The target is a DUF1934 domain-containing protein from Erysipelotrichaceae.

Target sequence: MTPMKVHVKLIQQDLLAKETRIIADTDALLKENRLSYFEGNQYRHDISFLEDEIVLQRRGDFSSLTRISHLGNGTSEVSSPYGVMKLDVQLCDYRQEAGRWMVEYKVMDGTDAASHLRLIWEIVYPA

Starting nanobody, numbered sequentially along the chain: QVQLQESGGGLVQAGGSLRLSCKASGIIKMRGKTTWYRQAPGKERELVALIHMFGPTETVDSVKGRFTISRDNVQNTVYLEMNNLKPEDTAVYYCNAYNVLTGADYWGQGTQVTVSS

A model of the two together, with the target as the first chain:
């Protein structure tokens, strides 16, 4: 299956900070269940909603790989030239609909959430 | 909602020392890159020092050997130790923290440092 050019708007809702940010609003490539795009000039995103898990990859100055089982457990690995930090992740909710992908999860620091995010991809297909 | 709070500024004689502190409100962890900037009257804001996610630091040449940035994970605070202060160090000092988990940049309101001759 050849990649399809789509438009993506990634909305991040930070539920701890009570802030909403548009992370990307740009052209993207969609191939099967993998969505690829750039956040500005700095970060490449590769997002996959797979049968058994959700994979969120962001590469740049800081890189992260977040893998979340549909059973609710996961990890987030954040790396830089100076080291790697690996944190536990807890899935809260997810949904994959035509034109809209969503995942909500917590990244844990011990017993407390270090982040609680809801990510929403609004995807517009070519006419 | 999330604000960084700088403290430790004030008036000091040339040759003196100050330690600035930067702390996020609430339970937000100061684990990512944290940068101190300063802005003197009539000047553009300039980078002073930064500390990376795992502890490596960088300082600009004008303050090298005089300023030291550090992180205390227990206190959840980033410090800027300023020694041998000079009148040209007079500025409002701002803290910026990058949240590595969310990609957000947070800023503080600034703290005044005044170095008298």
């Amino acid at each position: 299956m050849t990649p399809m050019k789509v438009h993506v708007k990634l909305i991040q809702q930070d539920l701890l900070a009570k802030e909403t940010r548009i992370i990307a609003d740009t052209d993207a490539l969609l191939k099967e269940n993998r969505l690829s795009y750039f956040e500005g000039n700095q970060y490449r995103h590769d997002i996959s909603f797979l049968e058994d898990e959700i994979v969120l990859q962001r590469r740049g100055d800081f890189s992260s790989l977040t893998r979340i089982s549909h059973l609710g457990n996961g990890t987030s690995e954040v790396s830089s030239p100076y080291g790697v930090m690996k944190l536990d992740v807890q899935l809260c909710d997810y949904r994959q609909e035509a034109g809209r992908w969503m995942v909500e999860y917590k990244v844990m620091d011990g017993t407390d959430a270090a982040s609680h995010l809801r990510l929403i991809w609004e995807i517009v297909y070519p006419a | 909602q999330v604000q960084l709070q700088e403290s430790g500024g004030g008036l000091v004689q040339a040759g003196g020392s100050l330690r600035l502190s930067c702390k996020a409100s609430g339970i937000i962890k100061m684990r990512g890159k944290t940068t101190w900037y300063r802005q003197a009257p009539g000047k553009e804001r300039e980078l002073v020092a930064l500390i990376h996610m795992f502890g490596p630091t960088e300082t600009v040449d004008s303050v090298k050997g005089r300023f030291t940035i550090s992180r205390d994970n227990v206190q959840n605070t980033v410090y800027l130790e300023m020694n041998n202060l000079k009148p040209e160090d007079t500025a409002v000092y701002y803290c910026n923290a990058y949240n590595v988990l969310t990609g957000a940049d947070y800023w503080g309101q600034g703290t005044q440092v005044t170095v008298s001759s």

All structures and binding effects here are computed, not measured.

## Round 1

Q: The starting nanobody is the first reference. What follows from R to F at position 31 (CDR1) and Y to F at position 98 (CDR3)?

A: The pair is predicted to be advantageous and becomes the reference. Position 31 gives up its salt bridge to target D109, but binder K29 forms one instead, perhaps compensating. F98, lacking a hydroxyl, loses the hydrogen bond to target R58 while staying against F62.

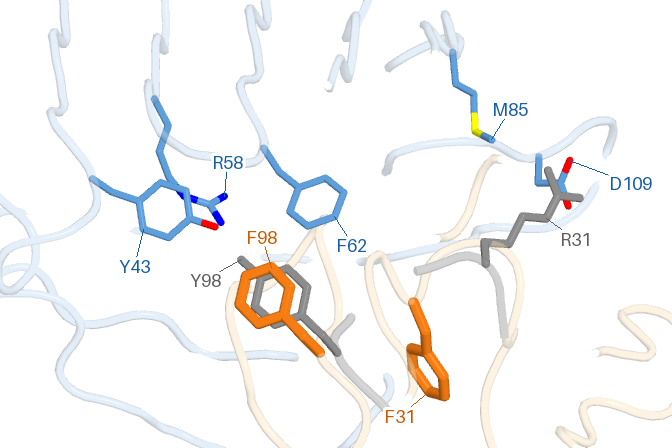
R to F at position 31 and Y to F at position 98 near target R58, F62 and D109, with old side chains gray, new ones orange and target residues blue. Only one of the repeated predictions is pictured each time, with dashes for its possible hydrogen bonds; the text counts only contacts that most of the models share.

## Round 2

Q: What about G to N at position 32 (CDR1) and A to T at position 104 (CDR3)?

A: These mutations are predicted to be damaging, so the reference stays. N32 only grazes target F62, and T104 merely brushes target Q12, E19 and R21. Meanwhile, binder F98 loses its contact with target F62, a possible cause.

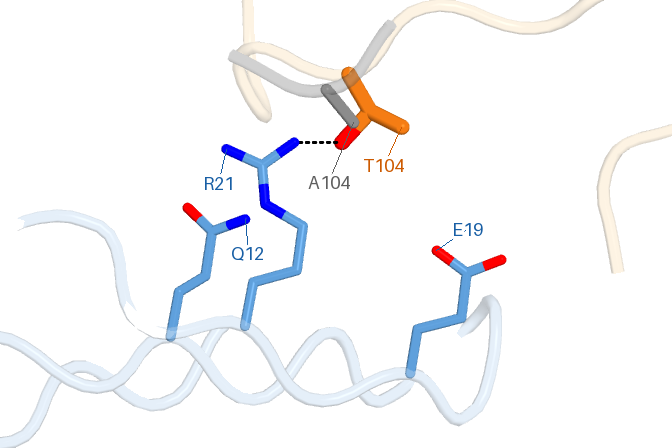
A to T at position 104, with target Q12, E19 and R21.

## Round 3

Q: How do P to V at position 56 (CDR2) and T to S at position 102 (CDR3) fare?

A: They are predicted to be tolerated, without displacing the reference. V56 rests against target Y82 as proline does. S102 keeps the backbone hydrogen bond to target Q12 and adds one to R21; neither requires threonine's methyl group.

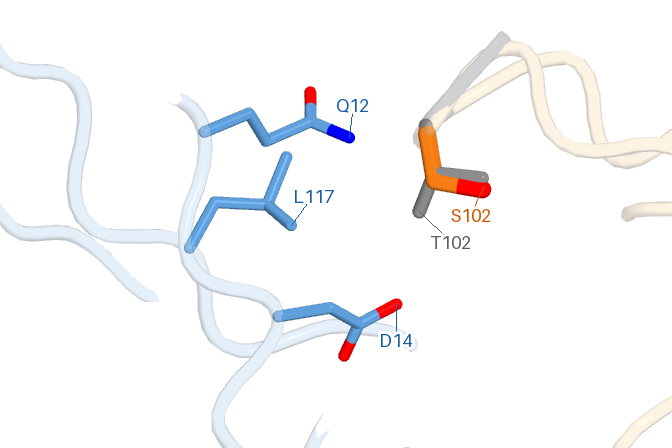
T to S at position 102, with target Q12, D14 and L117.

## Round 4

Q: What if M to Y at position 30 (CDR1) joins P to V at position 56 and G to T at position 103 (CDR3)?

A: Predicted to be advantageous, all three enter the reference. Y30 retains methionine's contacts with target M85, L87, D109 and A114 and adds a hydrogen bond to D109. V56 still meets target Y82. Where glycine only skims target R58, T103 lies against it and hydrogen-bonds to R21. The added polar bonds plausibly help, though no mutation is isolated.

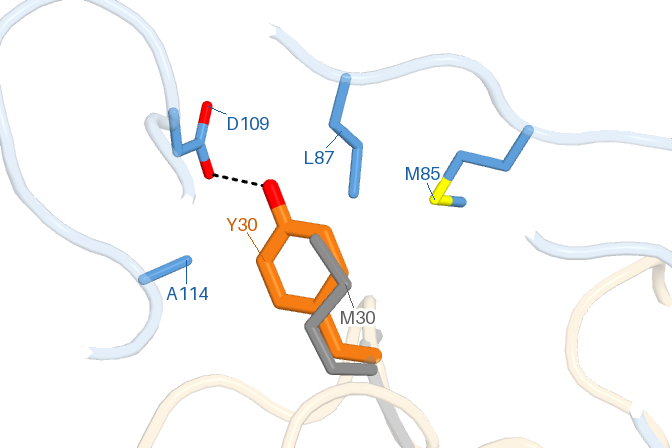
M to Y at position 30, with target M85, L87, D109 and A114.

## Round 5

Q: What comes of K to Y at position 33 (CDR1), M to I at position 53 (CDR2) and L to H at position 101 (CDR3)?

A: The set is predicted to be severely damaging and is dropped. Y33 and I53 preserve their positions' contacts. Leucine at 101 nestles against target V107, A114 and S115, whereas H101 makes only glancing contacts. The more polar histidine may suit this largely nonpolar patch poorly.

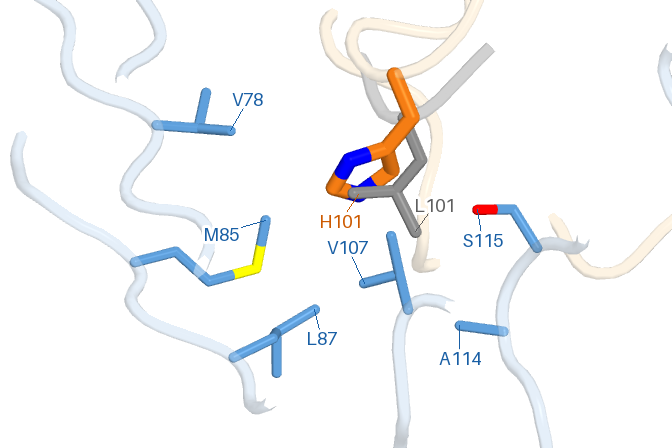
L to H at position 101, with target V107, A114 and S115.

## Round 6

Q: How does the design respond to G to Y at position 32 and Y to P at position 106 (CDR3)?

A: The change is predicted to be damaging, and the reference stands. Y32 gains contact with target D61 and F62, but binder K33 and M53 both lose F62, suggesting that the new ring crowds them out. P106 gives up tyrosine's faint contact with target E19.

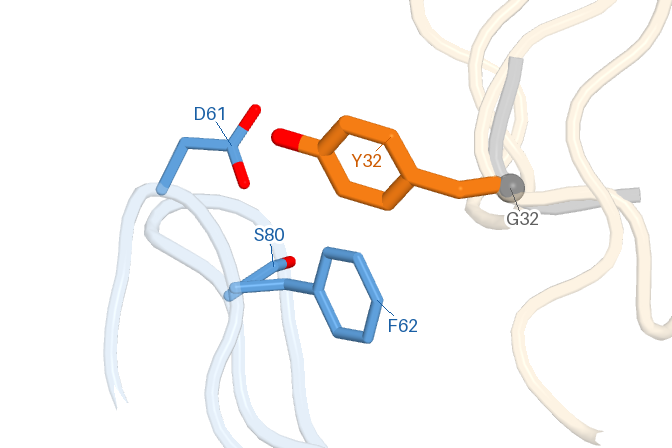
G to Y at position 32, with target D61, F62 and S80.

## Round 7

Q: What happens with Y to K at position 30 and F to I at position 54 (CDR2)?

A: Together they are predicted to be damaging; neither is kept. K30 forms a salt bridge with target D109 but abandons M85, L87 and A114. I54 holds target Y82 while losing G83, V84 and M85. The new charge pair apparently cannot replace the surface two aromatic rings cover.

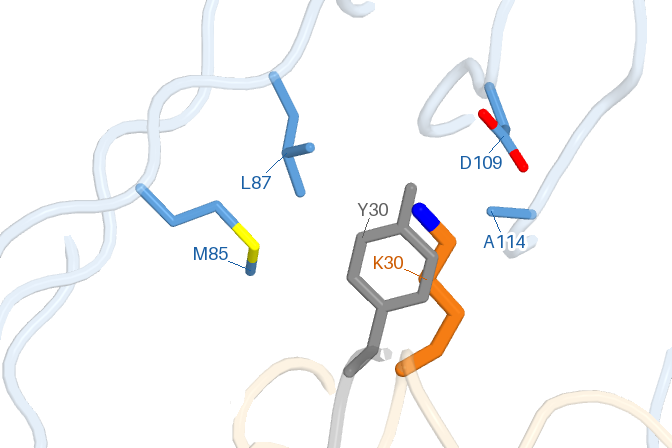
Y to K at position 30, with target M85, L87, D109 and A114.

## Round 8

Q: And T to L at position 34 (CDR1) with L to Y at position 101?

A: This combination is predicted to be advantageous and becomes the reference. Position 34 has no lasting target contact either way. Y101 keeps target V107, A114 and S115, reaches V78 and M85, and makes a backbone hydrogen bond to R58. Binder K33 also gains a salt bridge to target D61. The larger ring probably fills the patch better, although L34 could contribute indirectly.

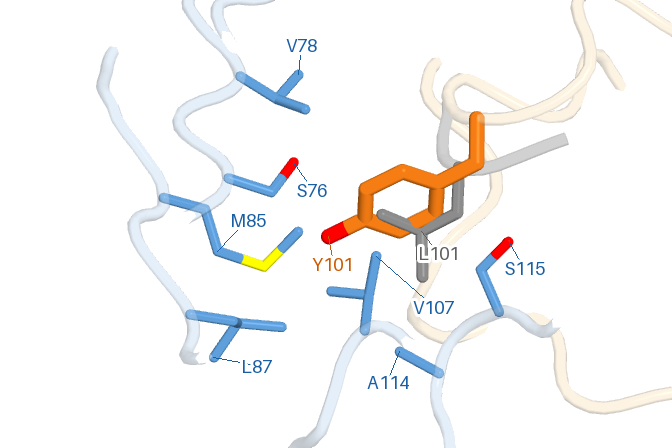
L to Y at position 101, with target V78, M85, V107, A114 and S115.

## Round 9

Q: Where do G to S at position 32 and Y to R at position 106 lead?

A: To a design that is set aside, as the pair is predicted to be damaging. S32 meets target F62, and R106 replaces tyrosine's hydrogen bond and close fit to target E19 with a salt bridge. However, binder F98 loses target F62. As in rounds 2 and 6, a side chain at 32 may disturb the residues around that ring.

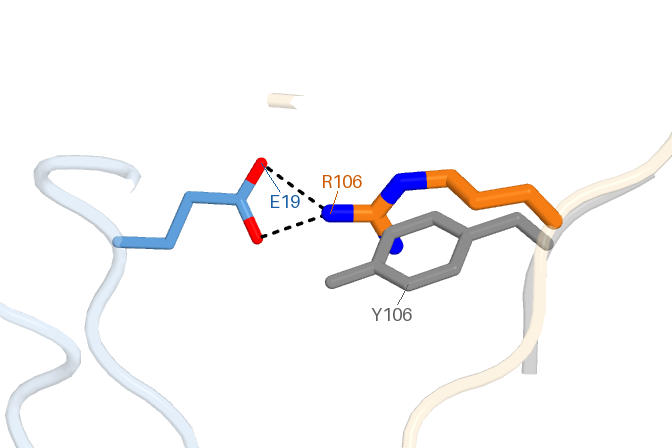
Y to R at position 106, with target E19.

## Round 10

Q: What results from F to V at position 54, F to N at position 98 and T to D at position 102?

A: The trio is predicted to be severely damaging and is discarded. No reliable binding arrangement emerges, so the new contacts are unknown. The mutations remove the rings covering target Y82 to M85, Y43 and F62, and put a negative charge where threonine touches target D14. Any of these could be responsible.

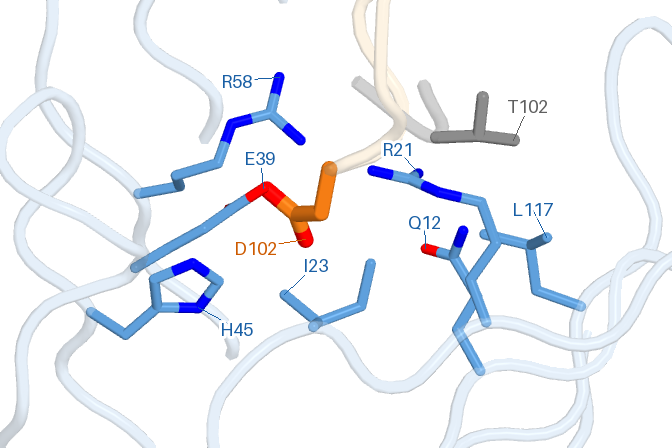
T to D at position 102, overlaid on the reference's pose, with target Q12, R21 and E39.

## Round 11

Q: What is the effect of V to I at position 56, Y to A at position 101 and Y to I at position 106?

A: It is predicted to be severely damaging, leaving the reference in place. I56 still touches target Y82, but A101 loses tyrosine's broad fit and backbone bond, and I106 lets go of target E19. Alanine seems too short for the patch around target V107.

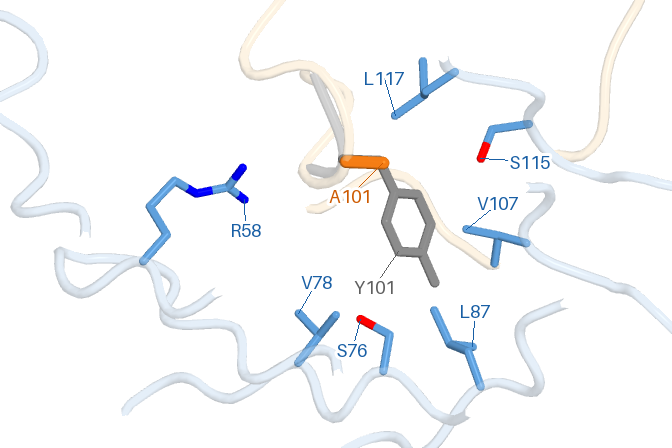
Y to A at position 101, with target R58, V78, V107 and S115.

## Round 12

Q: How about Y to N at position 101 with T to S at position 102?

A: These are predicted to be damaging and are not retained. N101 touches target V107 and hydrogen-bonds to S115, but loses V78, M85, A114 and the bond to R58. S102 keeps its backbone bonds but fits less closely against target Q12 and D14. Since serine is tolerated in round 3, N101 is the likelier cause.

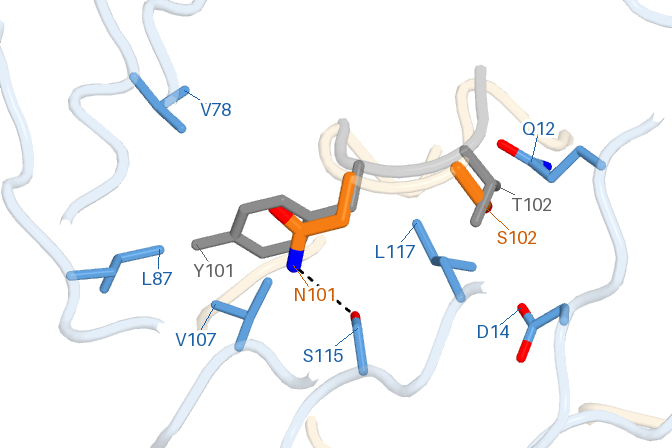
Y to N at position 101 and T to S at position 102, with target Q12, D14, V107 and S115.

## Round 13

Q: What do F to G at position 54 and T to I at position 102 do?

A: They are predicted to be severely damaging, and the reference holds. The model cannot place this binder with confidence. Glycine removes the ring lying along target Y82 to M85, while isoleucine brings nonpolar bulk beside polar target Q12, D14 and R21; either might explain it.

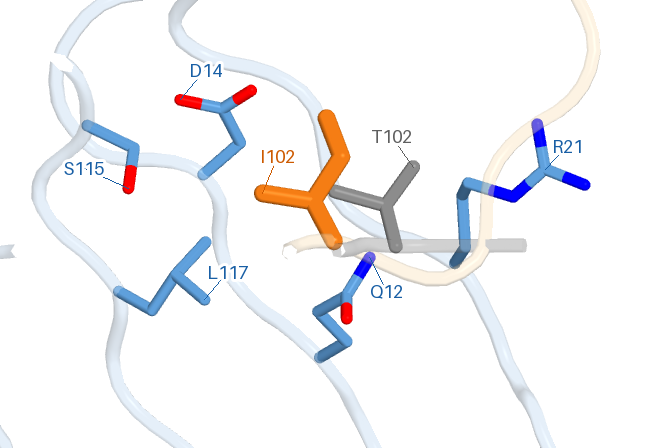
T to I at position 102, with target Q12, D14 and R21.

## Round 14

Q: What follows from H to R at position 52 (CDR2), Y to S at position 101 and A to L at position 104?

A: Predicted to be severely damaging, the set is rejected. Its pose is too uncertain to read contacts from. In the reference, H52 touches target F62 and Y82 and hydrogen-bonds to S80, while A104 sits against target R21. Larger replacements may not fit, and serine probably underfills the site at 101.

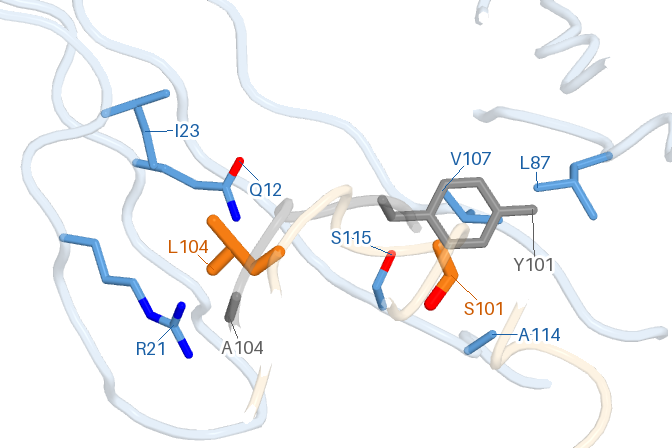
Y to S at position 101 and A to L at position 104, with target R21, V107, A114 and S115.

## Round 15

Q: What if Y to L at position 101 and T to G at position 103 restore the starting residues?

A: The reversal is predicted to be damaging, so the reference remains. L101 gains target L87 but loses V78, M85 and the bond to R58. G103 makes a backbone bond to target R21 but forfeits threonine's contacts with E39, Y43 and R58, including a hydrogen bond to E39. Both positions appear to benefit from the extra reach.

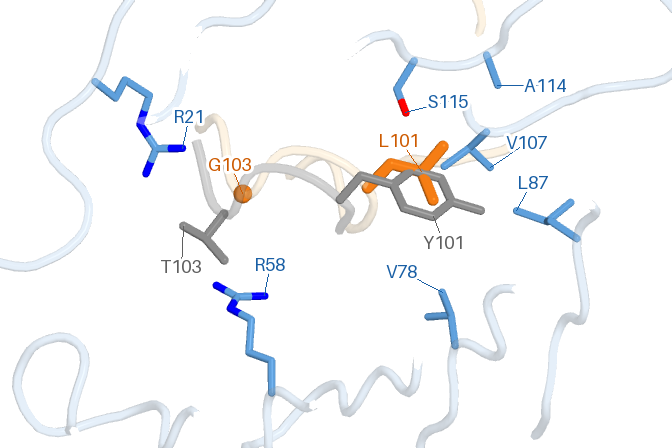
Y to L at position 101 and T to G at position 103, with target R21, R58, V78 and V107.

## What the target wants

The best design comes from round 8 and is predicted to be strongly advantageous over the start, with a confidently modelled interface. It carries the new residues Y30, F31, L34, V56, F98, Y101 and T103.

Final sequence: QVQLQESGGGLVQAGGSLRLSCKASGIIKYFGKLTWYRQAPGKERELVALIHMFGVTETVDSVKGRFTISRDNVQNTVYLEMNNLKPEDTAVYYCNAFNVYTTADYWGQGTQVTVSS

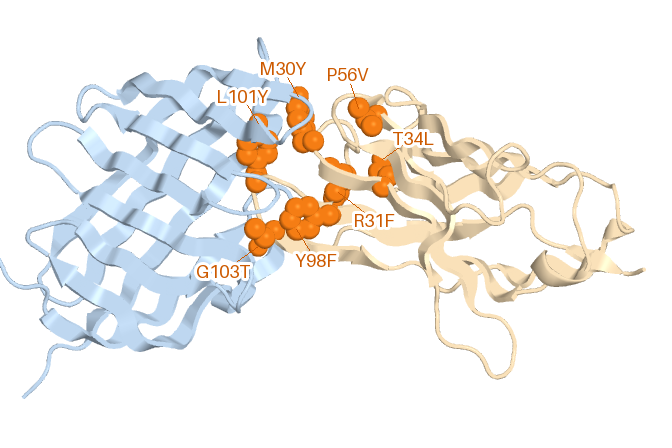
The final complex, with the target pale blue, the binder pale orange and changed side chains as orange spheres.

The predictions favor broad aromatic side chains on the target's nonpolar strand surfaces: binder Y101 across target V78, M85 and V107, binder F54 along target Y82 to M85, and binder Y30 spanning target M85 and D109. Target F62 is best surrounded by binder K33, H52, M53, F98 and V100, with glycine left at 32.

At the polar edge, they favor a small hydroxyl-bearing residue at 102, threonine at 103, alanine at 104 and tyrosine at 106, facing target Q12, R21, E39 and E19.

Because mutations come in groups, individual preferences remain inferences. The predictions argue against histidine or small residues at 101, nonaromatic residues at 54, aspartate or isoleucine at 102, and trading a well-seated ring for a salt bridge.